Mutating a minibinder against ribosomal RNA small subunit methyltransferase D

The target is ribosomal RNA small subunit methyltransferase D from Gammaproteobacteria.

Target sequence: MSFLRIIGGNWRGRKISFYDRAEVRPSPDRVRETLFNWLQGEIKGARCLELYAGSGILSLEALSRGACHATLVEKSKPVYRYLVSTFRPFAISNYDLICGTAAKFLKTTSSVYDIIFMDPPFHSAELRNILPQLSNLGVIDTNSKIYVENNEPLDLPEGLAVYREGRAGRIYYYLLKPEEIISTHSRD

Starting binder sequence: MKSFSEEIEEMKEKMKNGEASEEELINFLEKVMDEAQYKIIKKVPATEEDIELFKFLKEYYEEIKDNDENEDIKLLVFIVVMVLKSFIQEQQ

Structure prediction before any mutation:
């Protein structure tokens, strides 16, 4: 619809405007509520990355709930301008807005992220191309969680395990974690 | 220094006449969006000027949406129209 609502945290009940377009579709409130319930133990103090920012609602929710920092990546210049405009009234400084591709950003960042949000355009190759690379790029550690939305069941890449999953209509959503470090001693 | 209301009227005239540069249009659209977003957060009521601006930009979008050029501009105008729509509907 025309609004997205921050569900919890310091900004609970605040609305941001949103444009409704076929290829840019926000997660339903119920999906976001479920996600942040799953993240209750990890969100406070977390360093977050949103690779396909769109509306910025996931990062705003994270910041509202006590994340220490959010980086948002958006390749569309008009959508990036929308993000700048959306964040300005919150009068905060613990975020970065990056106009560029997820791939380019991931090659240049030296940060490790506690929580990564990945909701690329439906039918894009982004999940197939980017998701398997996260472990090798040094941007996650063993405590990280990766949120993924898809319009089909996810083909889970090597190195990641499903921590949580759900479905809302045609939306398949997952919270992934790195697979446990294979102990050279654990062959049972 | 011009008020924002004066800037709106000046830009409407330039846009009707085809006289707005790309840079002028982008800067104007950003200001419209910023003002609307700020009013949403601060719960400032929409005025008749806001409603008339929404109608004007909606009509402008309808004129340009099928143009083969300026995809970024078309998307920006669409986004601003939707932000204004949200702002005005919040008053209900």
């Amino acid at each position: 619809m025309s609004f997205l609502r921050i569900i919890g945290g310091n900004w609970r009940g605040r609305k941001i405007s949103f444009y409704d377009r076929a290829e840019v579709r926000p997660s339903p409130d119920r999906v976001r509520e479920t996600l942040f319930n799953w993240l209750q133990g990890e969100i406070k103090g977390a360093r977050c990355l949103e690779l396909y920012a769109g509306s910025g609602i996931l990062s705003l929710e994270a910041l509202s709930r006590g994340a220490c920092h959010a980086t948002l990546v958006e390749k569309s210049k008009p959508v990036y301008r929308y993000l700048v405009s959306t964040f300005r009234p919150f009068a905060i400084s613990n975020y970065d807005l990056i106009c560029g591709t997820a791939a380019k950003f991931l090659k240049t960042t030296s940060s490790v992220y506690d929580i990564i949000f990945m909701d690329p355009p439906f039918h894009s190759a982004e999940l197939r191309n980017i998701l398997p690379q996260l472990s090798n790029l040094g941007v996650i550690d063993t405590n990280s969680k990766i949120y993924v939305e898809n319009n089909e069941p996810l083909d889970l890449p090597e190195g990641l395990a499903v921590y949580r999953e759900g479905r809302a209509g045609r939306i398949y959503y997952y919270l992934l974690k790195p697979e446990e470090i294979i102990s050279t001693h654990s062959r049972d | 220094m011009k008020s924002f209301s004066e800037e709106i009227e000046e830009m409407k005239e330039k846009m009707k006449n085809g006289e707005a540069s790309e840079e002028e249009l982008i800067n104007f659209l950003e200001k419209v969006m910023d003002e609307a977003q700020y009013k949403i957060i601060k719960k400032v009521p929409a005025t008749e000027e806001d409603i008339e601006l929404f109608k004007f930009l909606k009509e402008y979008y309808e004129e340009i949406k099928d143009n083969d050029e300026n995809e970024d501009i078309k998307l920006l105008v669409f986004i601003v129209v939707m932000v204004l729509k949200s702002f005005i509907q919040e008053q209900q």

All structures and changes in binding described here come from computation, not experiment.

Step 1. Q: What do Ile41Asp and Phe78Val do to the starting binder? A: The modelled interaction gets much weaker, and the starting design remains the incumbent. Binder Ile41, in helix 2, rests against target Pro89 and Phe90, while Phe78, in helix 4, lies against target Tyr19 and Arg21. The variant cannot be placed reliably on the target. A charge beside nonpolar rings and a smaller side chain at 78 could both contribute.

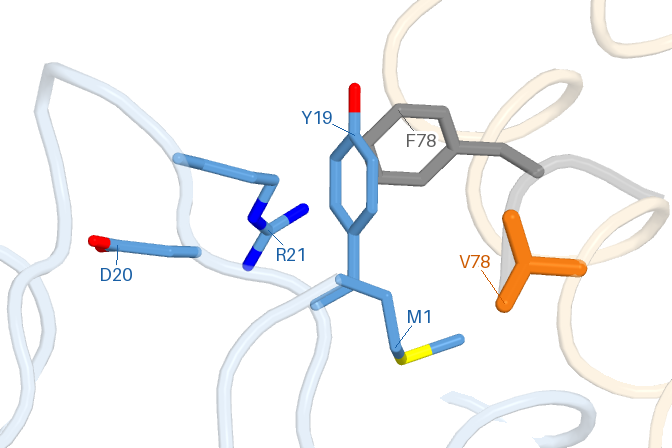
Phe78Val is shown with the old side chain gray, the new one orange, and target Met1, Tyr19, Asp20 and Arg21 blue. Throughout, dashed lines are the polar contacts of just the one model drawn; a bond that most other predictions lack is treated as absent in the text.

Step 2. Q: How does Lys85Ser in helix 4 fare? A: It is predicted to be tolerated, with no real gain, so the incumbent stays. Neither side chain makes a lasting contact with the target, which probably explains the indifference.

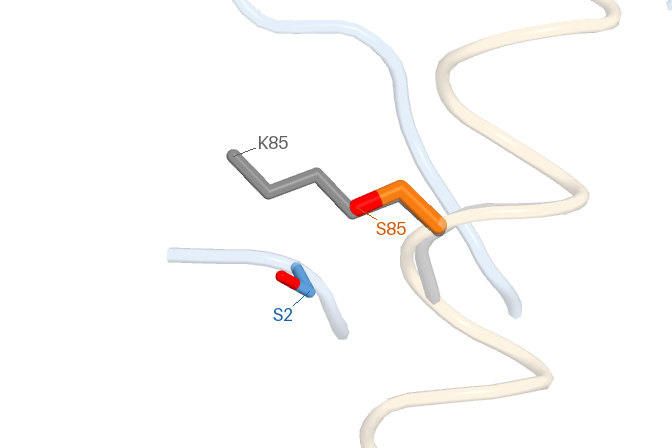
Lys85Ser is shown with target Ser2.

Step 3. Q: What follows from Glu30Asn in helix 2? A: This mutation is expected to reduce affinity and is dropped. Binder Glu30 forms a salt bridge with target Arg81, whereas neutral asparagine only leans on it. Binder Asp34 also loses its hydrogen bond to target Ser85, and binder Leu76 its contact with Arg81. The missing charge pair is the likeliest cause.

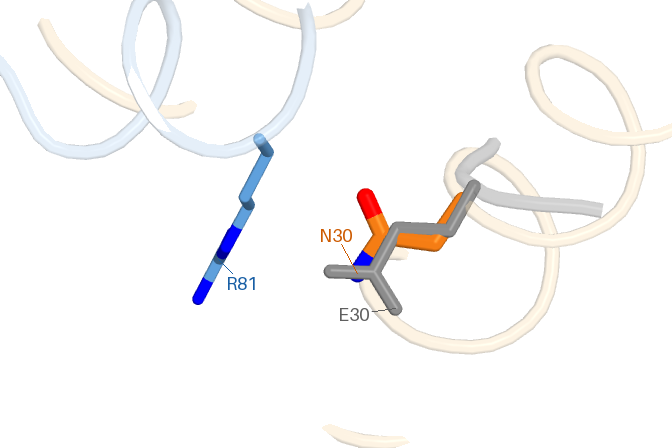
Glu30Asn appears beside target Arg81.

Step 4. Q: What happens with Ile26Gln and Ser86Asn together? A: The pair is predicted to be damaging and is not kept. In helix 2, Gln26 preserves the contact with target Arg81 and adds a hydrogen bond to it. In helix 4, Asn86 still bonds to the backbone of target Ser2 and gains a hydrogen bond to target Ser17. However, binder Gln37 loses its own bond to Ser17, and binder Ile79 parts from target Val79. Asn86 may compete with Gln37, so a new hydrogen bond need not be a net gain.

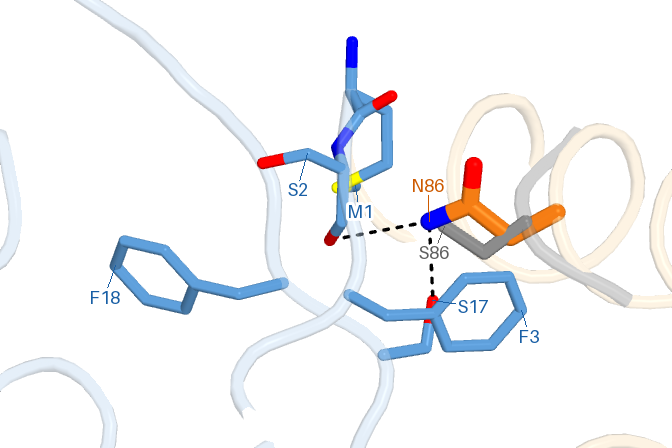
Ser86Asn is drawn with target Met1, Ser2, Phe3, Ser17 and Phe18.

Step 5. Q: What is the effect of Glu30Pro with Ser86Ala? A: The modelled interaction gets weaker, leaving the incumbent in place. Binder Pro30 only grazes target Arg81, with no salt bridge. Ala86 still touches target Ser2 and Phe3 but loses Ser17, and it has no hydroxyl to bond to the Ser2 backbone. Either loss could matter, as could proline's tendency to disrupt helices.

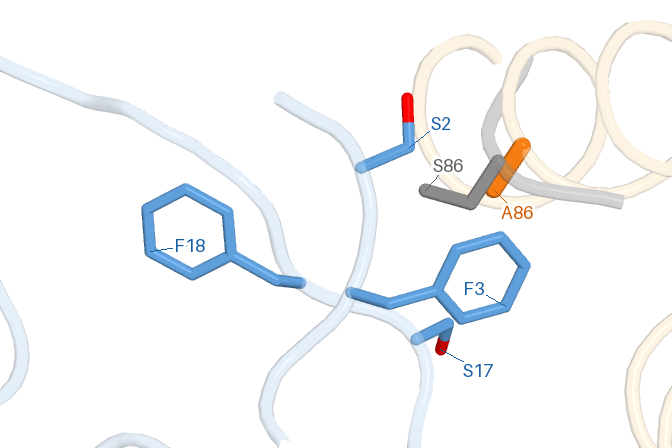
Ser86Ala is shown among target Ser2, Phe3, Ser17 and Phe18.

Step 6. Q: How does the binder respond to Gln37Thr and Phe87Met? A: A large drop in affinity is expected, and both are discarded. Binder Gln37, in helix 2, hydrogen-bonds to target Ser17 and Thr86, while Phe87, in helix 4, just brushes target Phe3. No dependable arrangement emerges for the new complex. Short, branched threonine may be unable to reach glutamine's partners, though the two mutations are not tested separately.

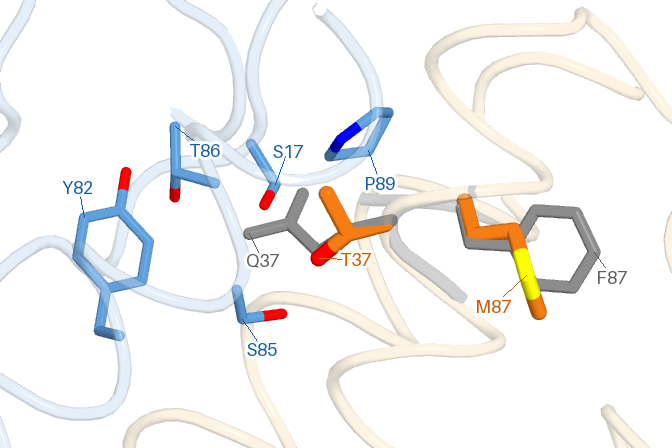
The Gln37Thr and Phe87Met variant is overlaid on the earlier design's pose, with target Ser17, Tyr82, Ser85, Thr86 and Pro89.

Step 7. Q: What does Ile41Phe do? A: The modelled interaction gets much stronger, and this variant becomes the incumbent. Binder Phe41 keeps the contacts with target Pro89 and Phe90, adds one with target Arg14, and hydrogen-bonds to that arginine through its own backbone. The broad aromatic ring plausibly suits the two rings and flat guanidinium group here. That apparently outweighs a lost contact between binder Phe78 and target Tyr19.

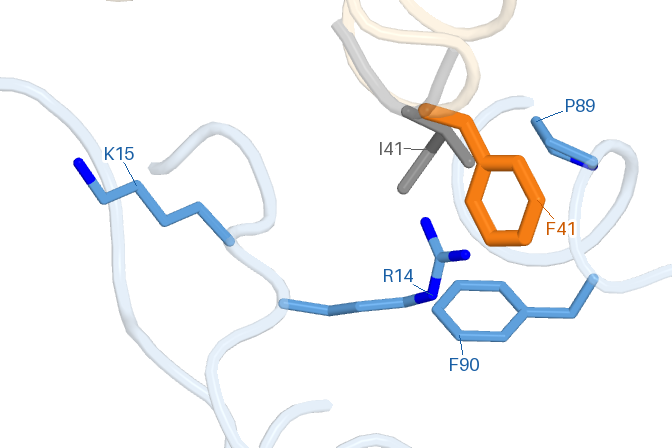
Ile41Phe is drawn with target Arg14, Lys15, Pro89 and Phe90.

Step 8. Q: What comes of Val83Phe and Ser86Tyr, both in helix 4? A: They are predicted to be severely damaging, so the incumbent holds. Binder Val83 sits against target Ser17 and Tyr82, and binder Ser86 bonds to the backbone of target Ser2. The variant has no trustworthy bound position, perhaps because two bulky rings cannot fit where small side chains lie close to the target.

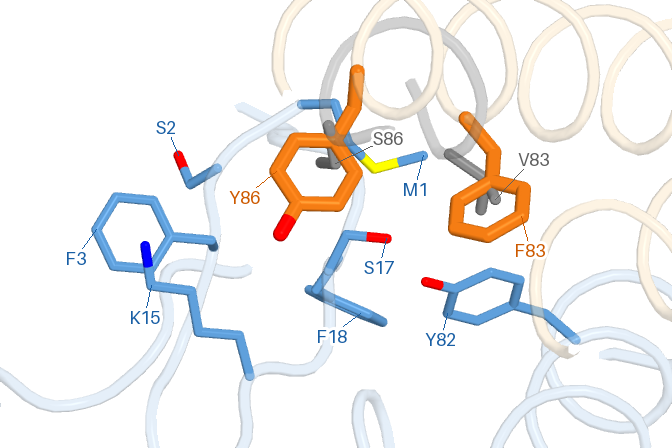
Val83Phe and Ser86Tyr appear with target residues including Ser2, Phe3, Ser17 and Tyr82.

Step 9. Q: What about Tyr61Trp in helix 3? A: Predicted affinity is essentially unchanged, and the mutation is not carried forward. Neither ring engages the target consistently, so the extra surface seems to go unused.

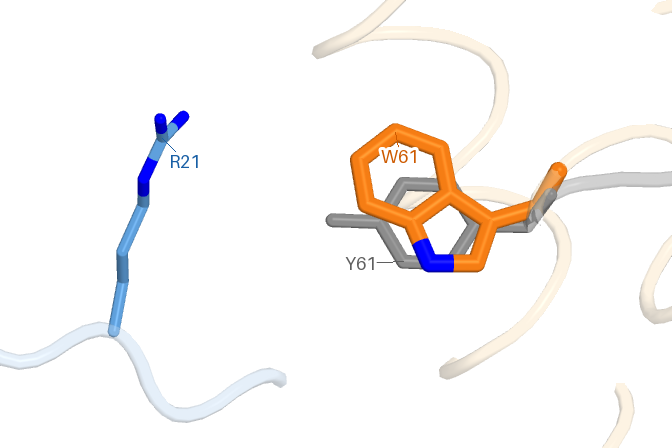
Tyr61Trp is shown with target Arg21.

Step 10. Q: How do Phe41Trp and Leu76Tyr compare with the incumbent? A: They are expected to reduce affinity sharply and are set aside. Their own contacts do not explain this: Trp41 keeps those of Phe41, and Tyr76, in helix 4, still meets target Pro78 and Arg81. Elsewhere, binder Glu30 and Met33 lose their packing against Arg81, and binder Gln37 loses its bond to target Ser17, although Gln37 gains contact with target Thr86 and binder Phe78 with target Tyr19. Either larger side chain may be shifting the interface.

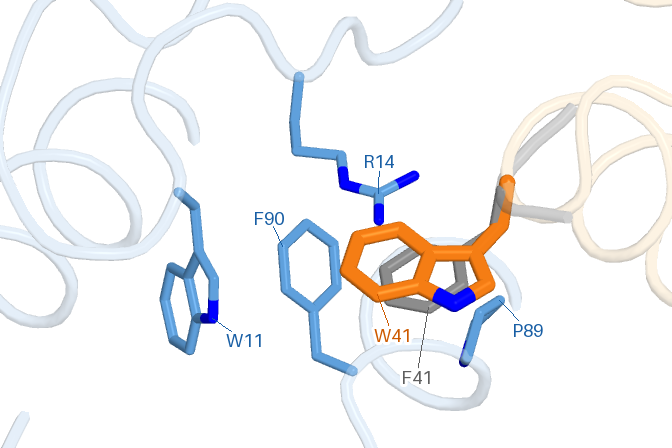
Phe41Trp is drawn with target Trp11, Arg14, Pro89 and Phe90.

Step 11. Q: What results from Phe41Leu with Glu90Asp? A: The modelled interaction gets far weaker, and neither is adopted. Binder Leu41 touches target Arg14, Pro89 and Phe90 but lacks the backbone hydrogen bond. Binder Asp90, in helix 4, retains the salt bridge to target Lys15 and adds contact with target Phe3. The lost bond points toward position 41, though the shorter acid may share the cost.

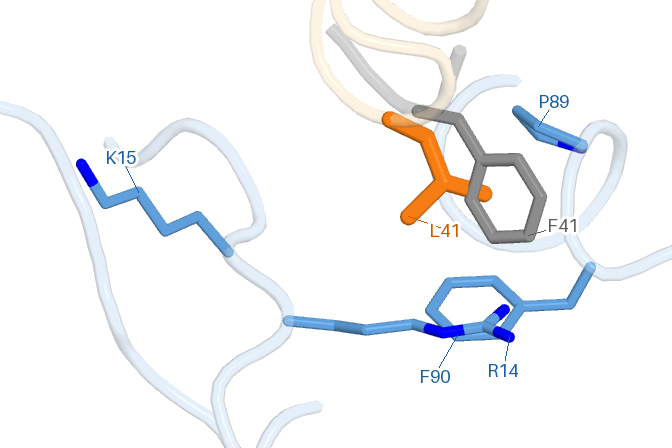
Phe41Leu appears with target Arg14, Lys15, Pro89 and Phe90.

Step 12. Q: How does Phe41Met fare alone? A: It is predicted to be damaging, so Phe41 stays. Methionine also reaches target Arg14, Pro89 and Phe90 without making the backbone bond. This suggests that hydrophobic contact is only part of the benefit, and that phenylalanine's rigid ring helps seat the backbone near Arg14.

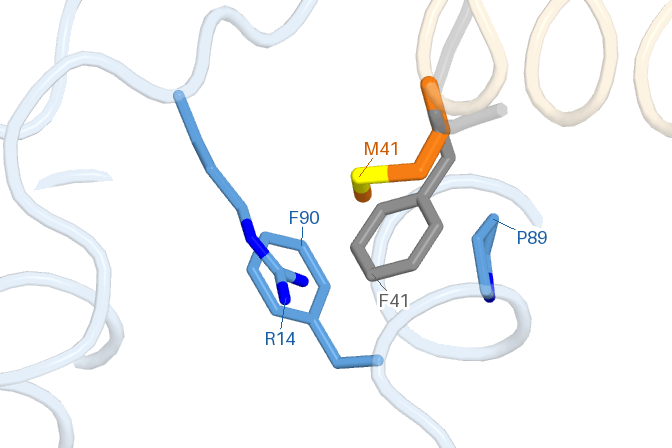
Phe41Met is shown beside target Arg14, Pro89 and Phe90.

Step 13. Q: What do Tyr38Met and Leu76Ala bring? A: The pair is predicted to be tolerated, without displacing the incumbent. In helix 2, Met38 settles against target Pro89, which tyrosine only skims. Binder Ala76 keeps target Pro78, but both it and binder Met33 lose touch with target Arg81. The gain and losses may cancel, or each may matter little.

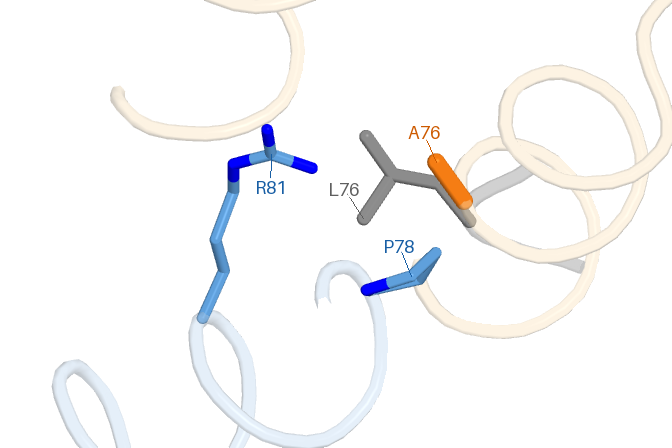
Leu76Ala is drawn with target Pro78 and Arg81.

Step 14. Q: What happens with Gln37Asn and Ile40Leu in helix 2? A: Together they are expected to enhance affinity, and both join Phe41 in a new incumbent. Binder Asn37 keeps the hydrogen bond to target Ser17 and bonds to target Ser85 in place of Thr86. Leu40 nestles against target Ile16 and Ser17, whereas isoleucine only grazes Lys15 and Ser17. Binder Ser86 gains a bond to the backbone of target Phe18, and binder Gln89 takes over its packing against target Ser2. A closer fit along the target's strand is a plausible reason, but neither mutation can be credited alone.

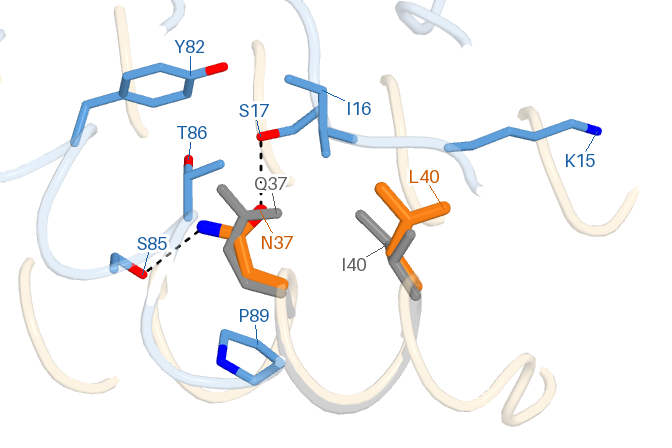
Gln37Asn and Ile40Leu appear with target residues including Lys15, Ile16, Ser17, Ser85 and Thr86.

Step 15. Q: What is the effect of Glu30Arg? A: The modelled interaction gets much weaker, and Glu30 is retained. Binder Arg30 still touches target Arg81, but two neighbouring positive charges replace the salt bridge. Binder Ser86 also loses its bond to target Phe18. Repulsion probably adds to the penalty of removing the acid.

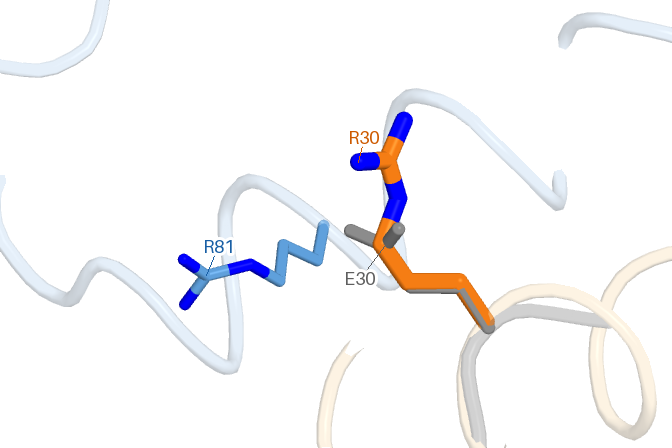
Glu30Arg is shown beside target Arg81.

The best design overall comes from step 14. It carries Gln37Asn, Ile40Leu and Ile41Phe, has a confidently modelled interface, and is predicted to bind far more strongly than the starting binder.

Final binder sequence: MKSFSEEIEEMKEKMKNGEASEEELINFLEKVMDEANYKLFKKVPATEEDIELFKFLKEYYEEIKDNDENEDIKLLVFIVVMVLKSFIQEQQ

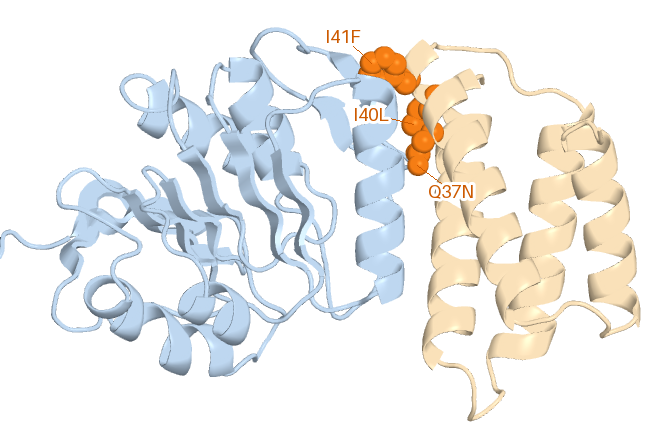
The whole final complex is shown with the target pale blue, the binder pale orange, and side chains that differ from the start as orange spheres.

The predictions favor an interface carried by binder helices 2 and 4. In helix 2, they favor phenylalanine at 41 against target Arg14, Pro89 and Phe90, a negatively charged glutamate at 30 opposite target Arg81, and hydrogen-bonding Asn37 paired with nonpolar Leu40 near target Ser17. In helix 4, they favor a small serine at 86 that bonds to the target's backbone, although this position is only varied alongside others. The model also places nonpolar binder Met33, Leu75, Ile79, Met82 and Val83 over the target surface around Tyr19, Pro78 and Tyr82, and pairs binder Asp34 and Glu90 with target Arg88 and Lys15, respectively; none of these is tested alone.

The predictions argue against removing or reversing the charge at 30 and against methionine in place of Phe41. Less certainly, because the mutations come in pairs, they disfavor aspartate, leucine or tryptophan at 41, threonine at 37, and bulky rings at 76, 83 and 86.